# Editing a minibinder against HypA

The target is the bacterial hydrogenase maturation factor HypA.

Target sequence: MHEFSVVKSLVERVCDELSKQGYARACAVRVRRSSAFSEQALREAFRALTRGTPLQDAELLVETTEHLARCSCGAEHVVHSDDLVGHMFVCPACGAVMEIDEHGDLWLLEVEVEEPGS

Starting binder sequence: GILKEYVLEVDGDEYEYLRIEADINGYEVKLESYYIISEDGKYSENDEVIKLYDPTKKVENEKIAEQLFEKLIEYYEREYLN

All structures and changes in binding described here are computed predictions, and none has been checked by experiment.

## Round 1: Q67→N

Q67, in the binder's helix, rests against the target's V97. Q67→N is predicted to leave binding about the same. The shorter asparagine keeps the amide and still reaches V97, so the swap probably changes little that the target senses. The starting design remains the baseline.

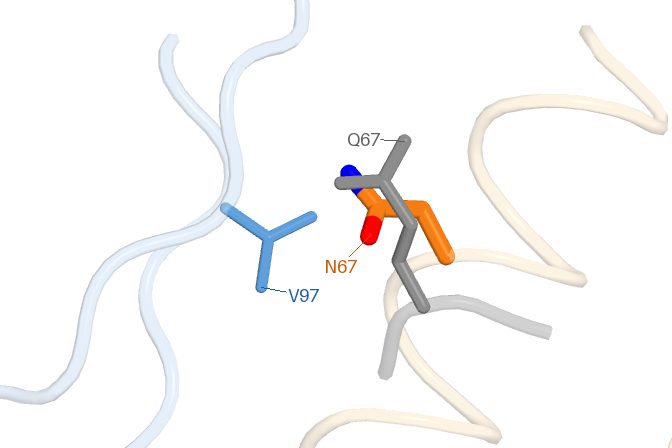
Q67→N beside the target's V97, with the old side chain in gray, the new one in orange and the target in blue. Only one of the repeated predictions is pictured each time, with dashes for its possible hydrogen bonds; the text goes by what most predictions agree on, which may be fewer bonds.

## Round 2: V7→T

V7 lies in the binder's first strand and has no steady contact with the target. The V7→T variant's predicted affinity rises above the baseline.

Threonine makes no steady contact either, but the binder shifts its pose. Its E14 forms a salt bridge with the target's K8 and its Y76 meets H87, while some packing against the target's E44, V85 and V97 is lost. The benefit appears indirect, and the contacts do not reveal how a new hydroxyl causes it. V7→T joins the baseline.

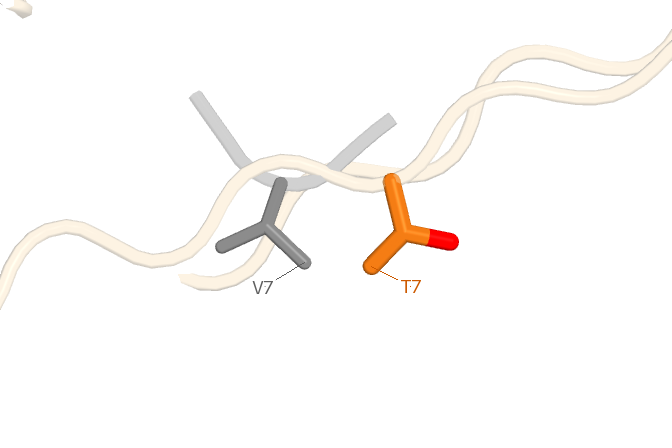
V7→T, with no target residue near enough to be drawn.

## Round 3: P55→G

P55, in the binder's fourth strand, only grazes the target's L84 and V85. Against the target, the P55→G variant performs better than the baseline in the model.

Glycine itself just brushes V85. The gains come nearby, where the binder's L52 meets the target's E44 and A45, and its Y53 meets S38. Removing proline's rigid ring may let this stretch settle closer to the target. P55→G is carried forward.

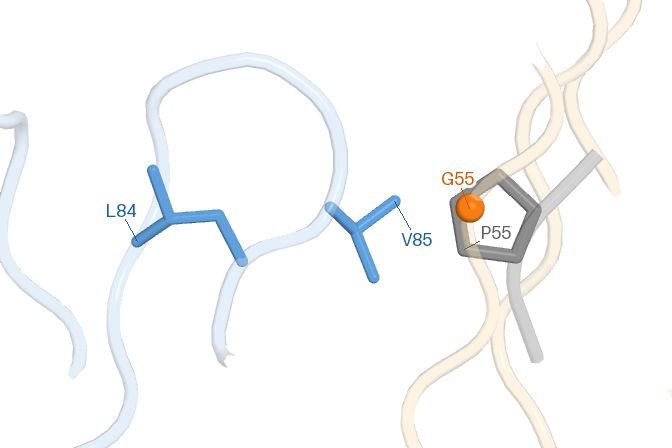
P55→G next to the target's L84 and V85.

## Round 4: Y35→N

Y35, in the binder's third strand, lies against the target's F4. Y35→N is expected to weaken binding.

Asparagine still touches F4, but the binder's E16 loses its hydrogen bond to the backbone of the target's M1. A short, polar side chain probably covers a phenyl ring less well than a longer one with more nonpolar surface. Y35 stays.

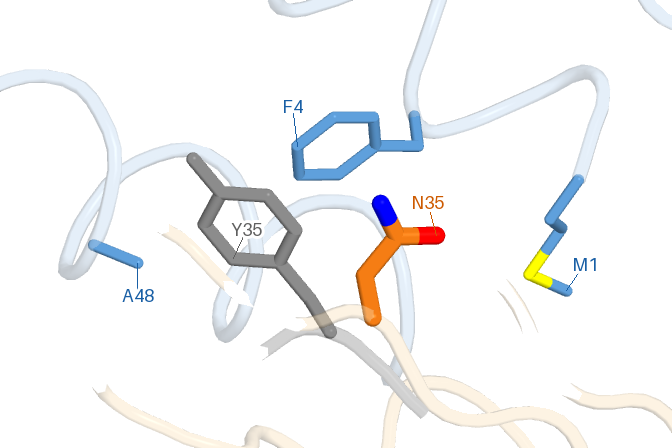
Y35→N with the target's M1, F4 and A48.

## Round 5: L68→F

L68, in the binder's helix, sits against the target's M88 and V97. L68→F is predicted to weaken binding sharply.

Phenylalanine keeps those partners and adds the target's V85 and V90, so the contacts alone do not explain the loss. The rigid ring may crowd a space that suits leucine: touching more residues need not mean fitting better. The edit is dropped.

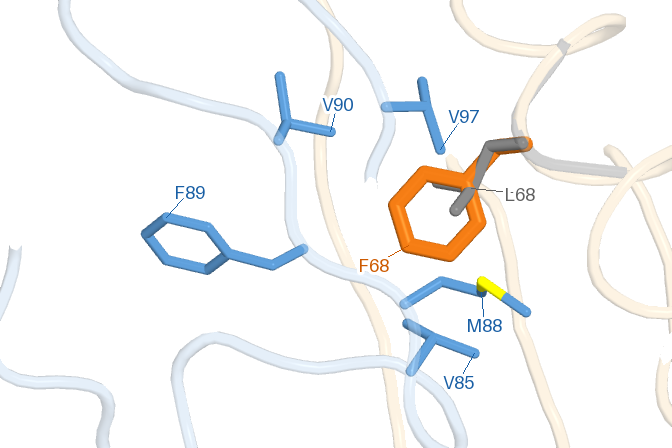
L68→F among the target's V85, M88, F89, V90 and V97.

## Round 6: V29→M and L72→F

The binder's V29, in the third strand, has only a glancing contact with the target's V85. Its L72, in the helix, rests on the target's V85 and M88. The double variant's computed affinity sinks far below the baseline.

No reliable bound structure emerges, so there are no new contacts to read. Both edits add bulk near V85 and could overfill that region, but neither can be blamed individually. Neither is kept.

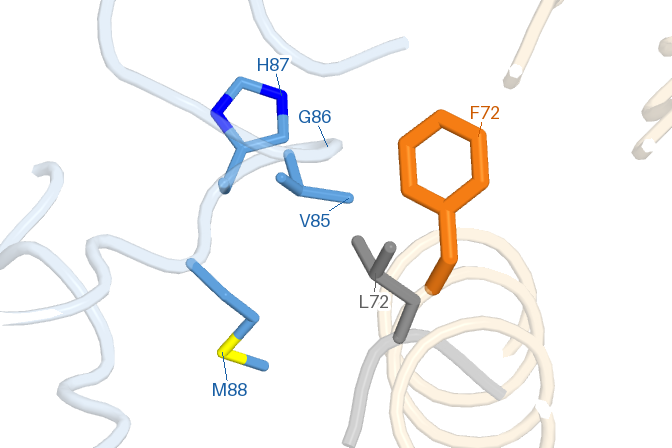
L72→F with the target's V85, G86, H87 and M88.

## Round 7: V29→Y and I37→R

Both positions belong to the binder's third strand, where V29 skims the target's V85 and I37 skims its R51. In the model, this variant performs far worse than the baseline.

Again, the binder cannot be placed with confidence. Tyrosine may be too large at position 29, and arginine at 37 would bring positive charge near the target's R51. Either or both could be responsible, and the baseline stands.

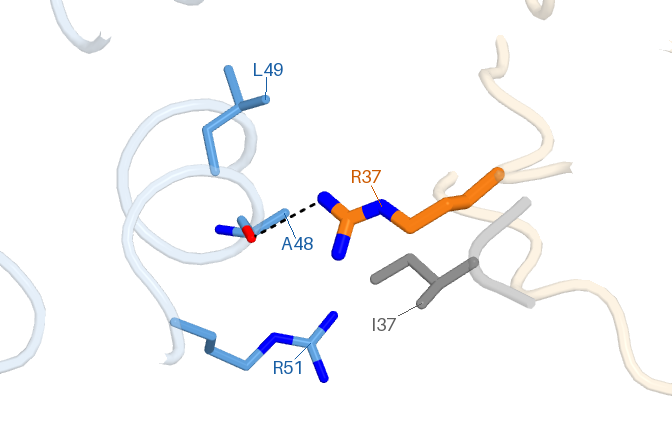
I37→R near the target's A48, L49 and R51.

## Round 8: L31→W

L31, also in the binder's third strand, contacts the target's V85. L31→W is expected to weaken binding greatly.

The prediction yields no trustworthy arrangement of the complex. This time a lone edit is responsible, which suggests that there is no room for tryptophan's large indole where leucine meets V85. L31 is retained.

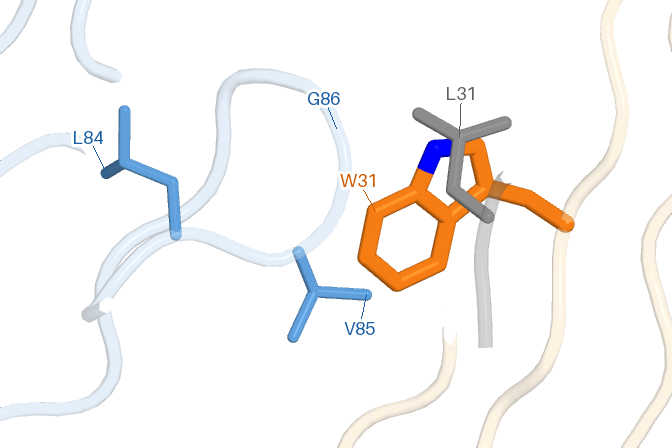
L31→W beside the target's L84, V85 and G86.

## Round 9: I37→D

The binder's I37, in the third strand, is in marginal contact with the target's R51. I37→D leaves predicted binding essentially unchanged.

Aspartate forms a salt bridge with R51, yet brings no net benefit. The attraction may be offset by the cost of stripping water from charged groups, or by aspartate's poor suitability for strands. The baseline keeps I37.

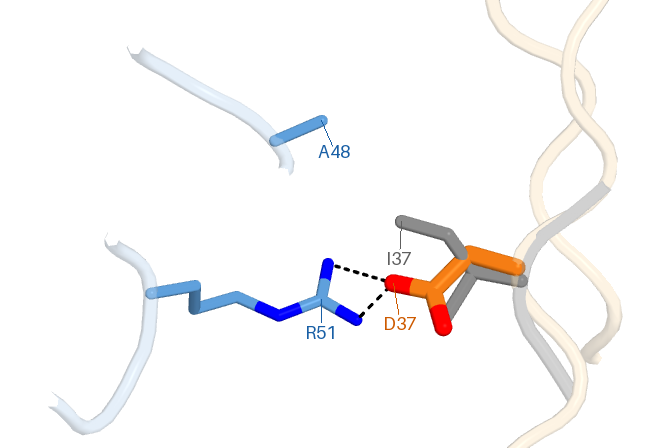
I37→D with the target's A48 and R51.

## Round 10: G55→W

The glycine introduced in the binder's fourth strand lightly touches the target's V85. The G55→W variant's modelled affinity falls far below the baseline.

Tryptophan reaches the target's L84, V85 and G86. However, the binder's L52 loses the target's E44 and A45, and its Y53 loses a hydrogen bond to the G86 backbone. Since glycine outranks both proline and tryptophan, this position probably serves best by staying small and flexible, leaving its neighbors room to dock. G55 stays.

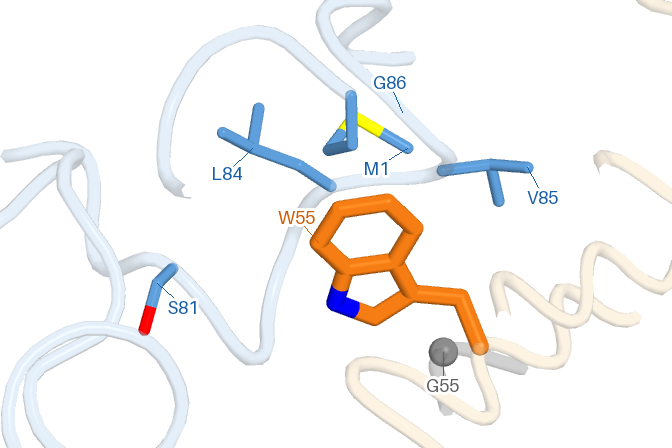
G55→W with the target's M1, S81, L84, V85 and G86.

## Round 11: S33→K and Y35→K

In the binder's third strand, S33 touches the target's M1 and Y35 touches its F4. Against the target, the double lysine variant is predicted to perform better than the baseline.

The pose shifts. K33 lies along the target's E3, forms a salt bridge with it and hydrogen-bonds to the A36 backbone. K35 keeps the contact with F4, perhaps because lysine, unlike asparagine, has a long hydrocarbon stem. The binder's I37 now meets F4 too, and its E16 trades a hydrogen bond to the backbone of M1 for one to that of F4.

E16 also ends up near the like-charged E3, which the added positive charge may help offset. The credit belongs to the pair, and both edits enter the baseline.

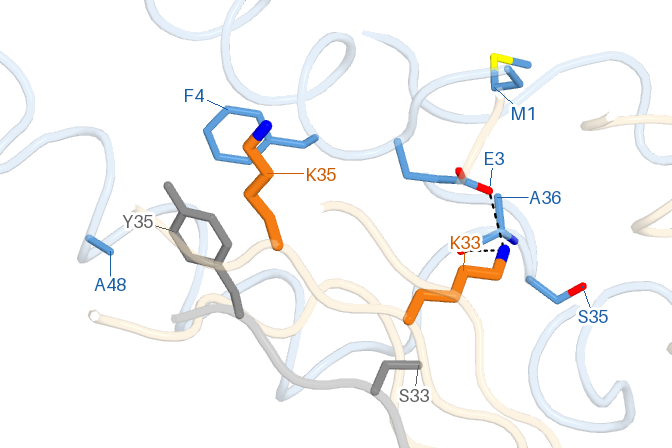
S33→K and Y35→K with the target's M1, E3, F4, S35, A36 and A48.

## Round 12: L72→I and Y75→L

In the binder's helix, L72 contacts the target's G86 and M88, while Y75 spans its H87, M88 and E99. Together, L72→I and Y75→L are expected to weaken binding.

I72 exchanges M88 for V85, and L75 falls short of E99. Farther away, the binder's L52 loses its backbone hydrogen bond with the target's S38. A change in how the helix sits may spread across the interface, though this round cannot separate the edits. Both are discarded.

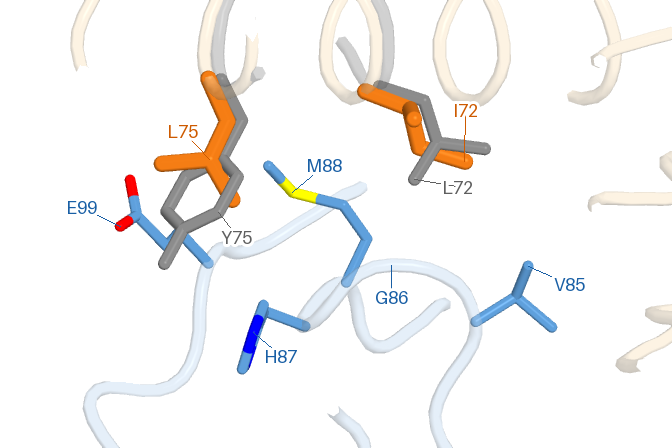
L72→I and Y75→L with the target's V85, G86, H87, M88 and E99.

## Round 13: K57→V

K57, in the binder's fourth strand, reaches across the target's V85 and V90. K57→V is predicted to weaken binding.

Valine holds on to V85 but loses V90, and the binder's Y76 parts from the target's G86. Although valine is more hydrophobic, it probably lacks the length that lets lysine cover this nonpolar patch. K57 remains.

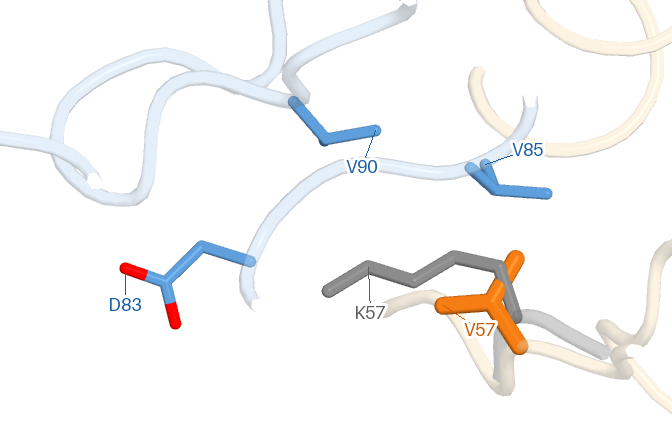
K57→V near the target's D83, V85 and V90.

## Round 14: Q67→E

In the current baseline, the binder's helical Q67 only brushes the target's G95 and V97. The Q67→E variant's computed affinity drops far below the baseline.

Glutamate settles against V97 and the pose shifts. New contacts form, including a salt bridge from the binder's E48 to the target's R47, but K33 no longer lies against the target's E3 and E16 loses its bond to the F4 backbone. Neutral asparagine was tolerated here in an earlier baseline, so negative charge beside a nonpolar surface is the likely problem. The edit is dropped.

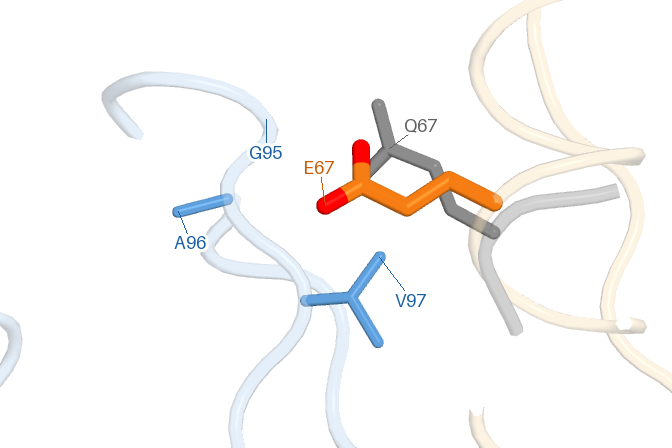
Q67→E beside the target's G95, A96 and V97.

## Round 15: Y75→L

The binder's Y75, which extends from the helix to the target's H87, M88 and E99, now changes alone. In the model, the Y75→L variant performs worse than the baseline.

Leucine keeps H87 and M88 but misses E99, and the binder's K33 loses its hydrogen bond to the target's A36 backbone. Tyrosine's reach and broad ring appear to matter. This edit is enough to give a loss like that of round 12 without L72→I. Y75 stays.

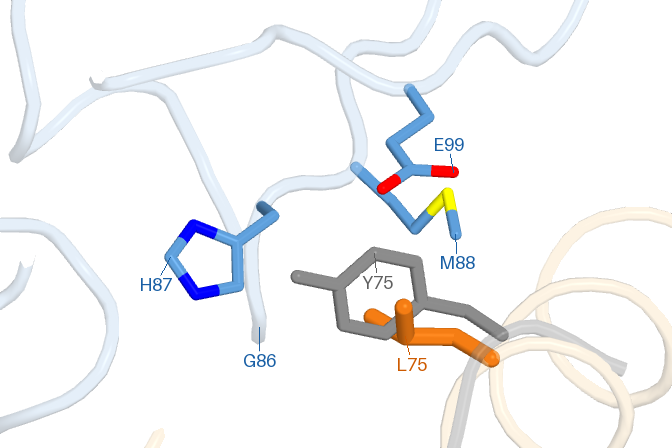
Y75→L with the target's G86, H87, M88 and E99.

## Round 16: Y75→N

The same helical tyrosine, lying over the target's H87, M88 and E99, is replaced by a small polar residue. Y75→N is expected to weaken binding substantially.

Asparagine retains only M88. From tyrosine to leucine to asparagine, predicted binding declines as the side chain covers less of this patch, suggesting that both size and nonpolar surface count. The baseline is unchanged.

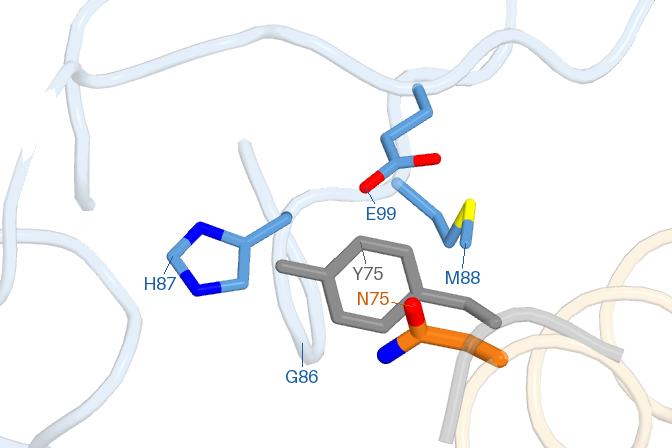
Y75→N with the target's G86, H87, M88 and E99.

## Round 17: D11→F and E16→D

D11, in a binder loop, touches and hydrogen-bonds to the target's H2. E16, in the binder's second strand, hydrogen-bonds to the backbone of the target's F4 while sitting near E3. The paired edits weaken predicted binding.

Neither new residue makes a steady target contact. Phenylalanine's ring cannot replace D11's hydrogen bond, and aspartate is probably too short to replace E16's. Any relief from repulsion by E3 seems insufficient, though each edit's share is unknown. Neither is carried forward.

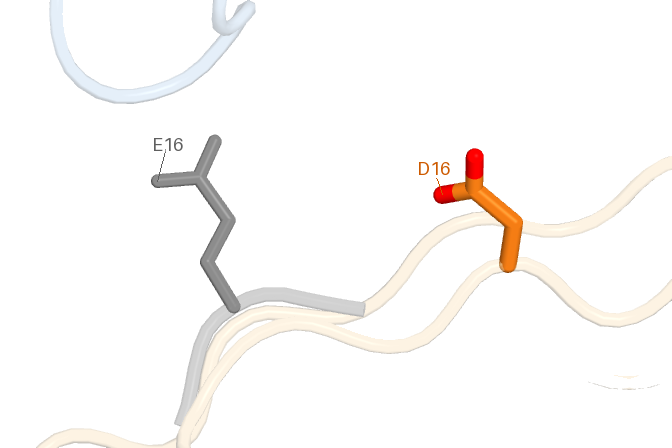
E16→D, shown with the old binder overlaid on the new pose and no target residue close enough to draw.

## Round 18: K33→G

K33, in the binder's third strand, forms a salt bridge with the target's E3 and a hydrogen bond to its A36 backbone. The K33→G variant's predicted affinity slips below the baseline.

Glycine has no lasting target contact, the pose shifts, and the binder's E16 loses its bond to the target's F4 backbone. This supports an anchoring role for K33, although glycine may also loosen the strand. K33 is kept.

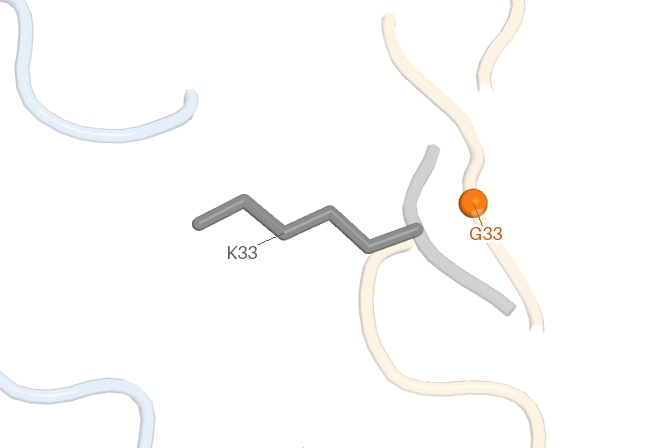
K33→G, shown with the old binder overlaid on the new pose and no target residue within drawing range.

## What the predictions favor against HypA

The best design is the baseline from round 11, carrying V7→T, S33→K, Y35→K and P55→G. It is predicted to bind far better than the starting design, and its interface is modelled with confidence.

Final binder sequence: GILKEYTLEVDGDEYEYLRIEADINGYEVKLEKYKIISEDGKYSENDEVIKLYDGTKKVENEKIAEQLFEKLIEYYEREYLN

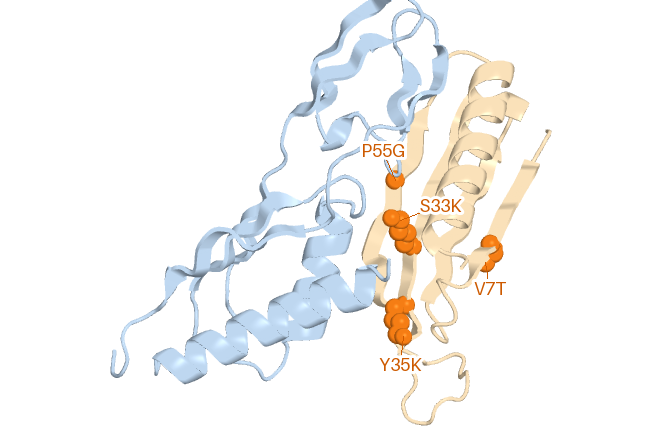
The final complex, with the target in pale blue, the binder in pale orange and the changed side chains as orange spheres.

At the target's N-terminus, the predictions favor a long, positive side chain at binder position 33 to pair with E3, and one with ample hydrocarbon surface at 35 to cover F4. Keeping the binder's D11 and E16 preserves hydrogen bonds to H2 and the F4 backbone.

Along the binder's fourth strand, L52, Y53 and D54 meet the target's loop around S38, seemingly helped by glycine at 55. Threonine at binder position 7 is also favored, for reasons the contacts leave open.

The target's surface from V85 to E99 favors a close fit: leucine at binder positions 31 and 68, a long side chain at 57, a neutral amide at 67 and tyrosine at 75. The binder's L72 also lies on this surface, and its R78 pairs with the target's E99.

The predictions argue against large aromatic residues at binder positions 31, 55 and 68, negative charge at 67, and short replacements at 33, 35, 57 and 75. Added bulk at 29 is suspect, but was only tried alongside other edits. An extra contact or salt bridge is no guarantee of better predicted binding, so each edit needs to be judged by what happens across the whole interface.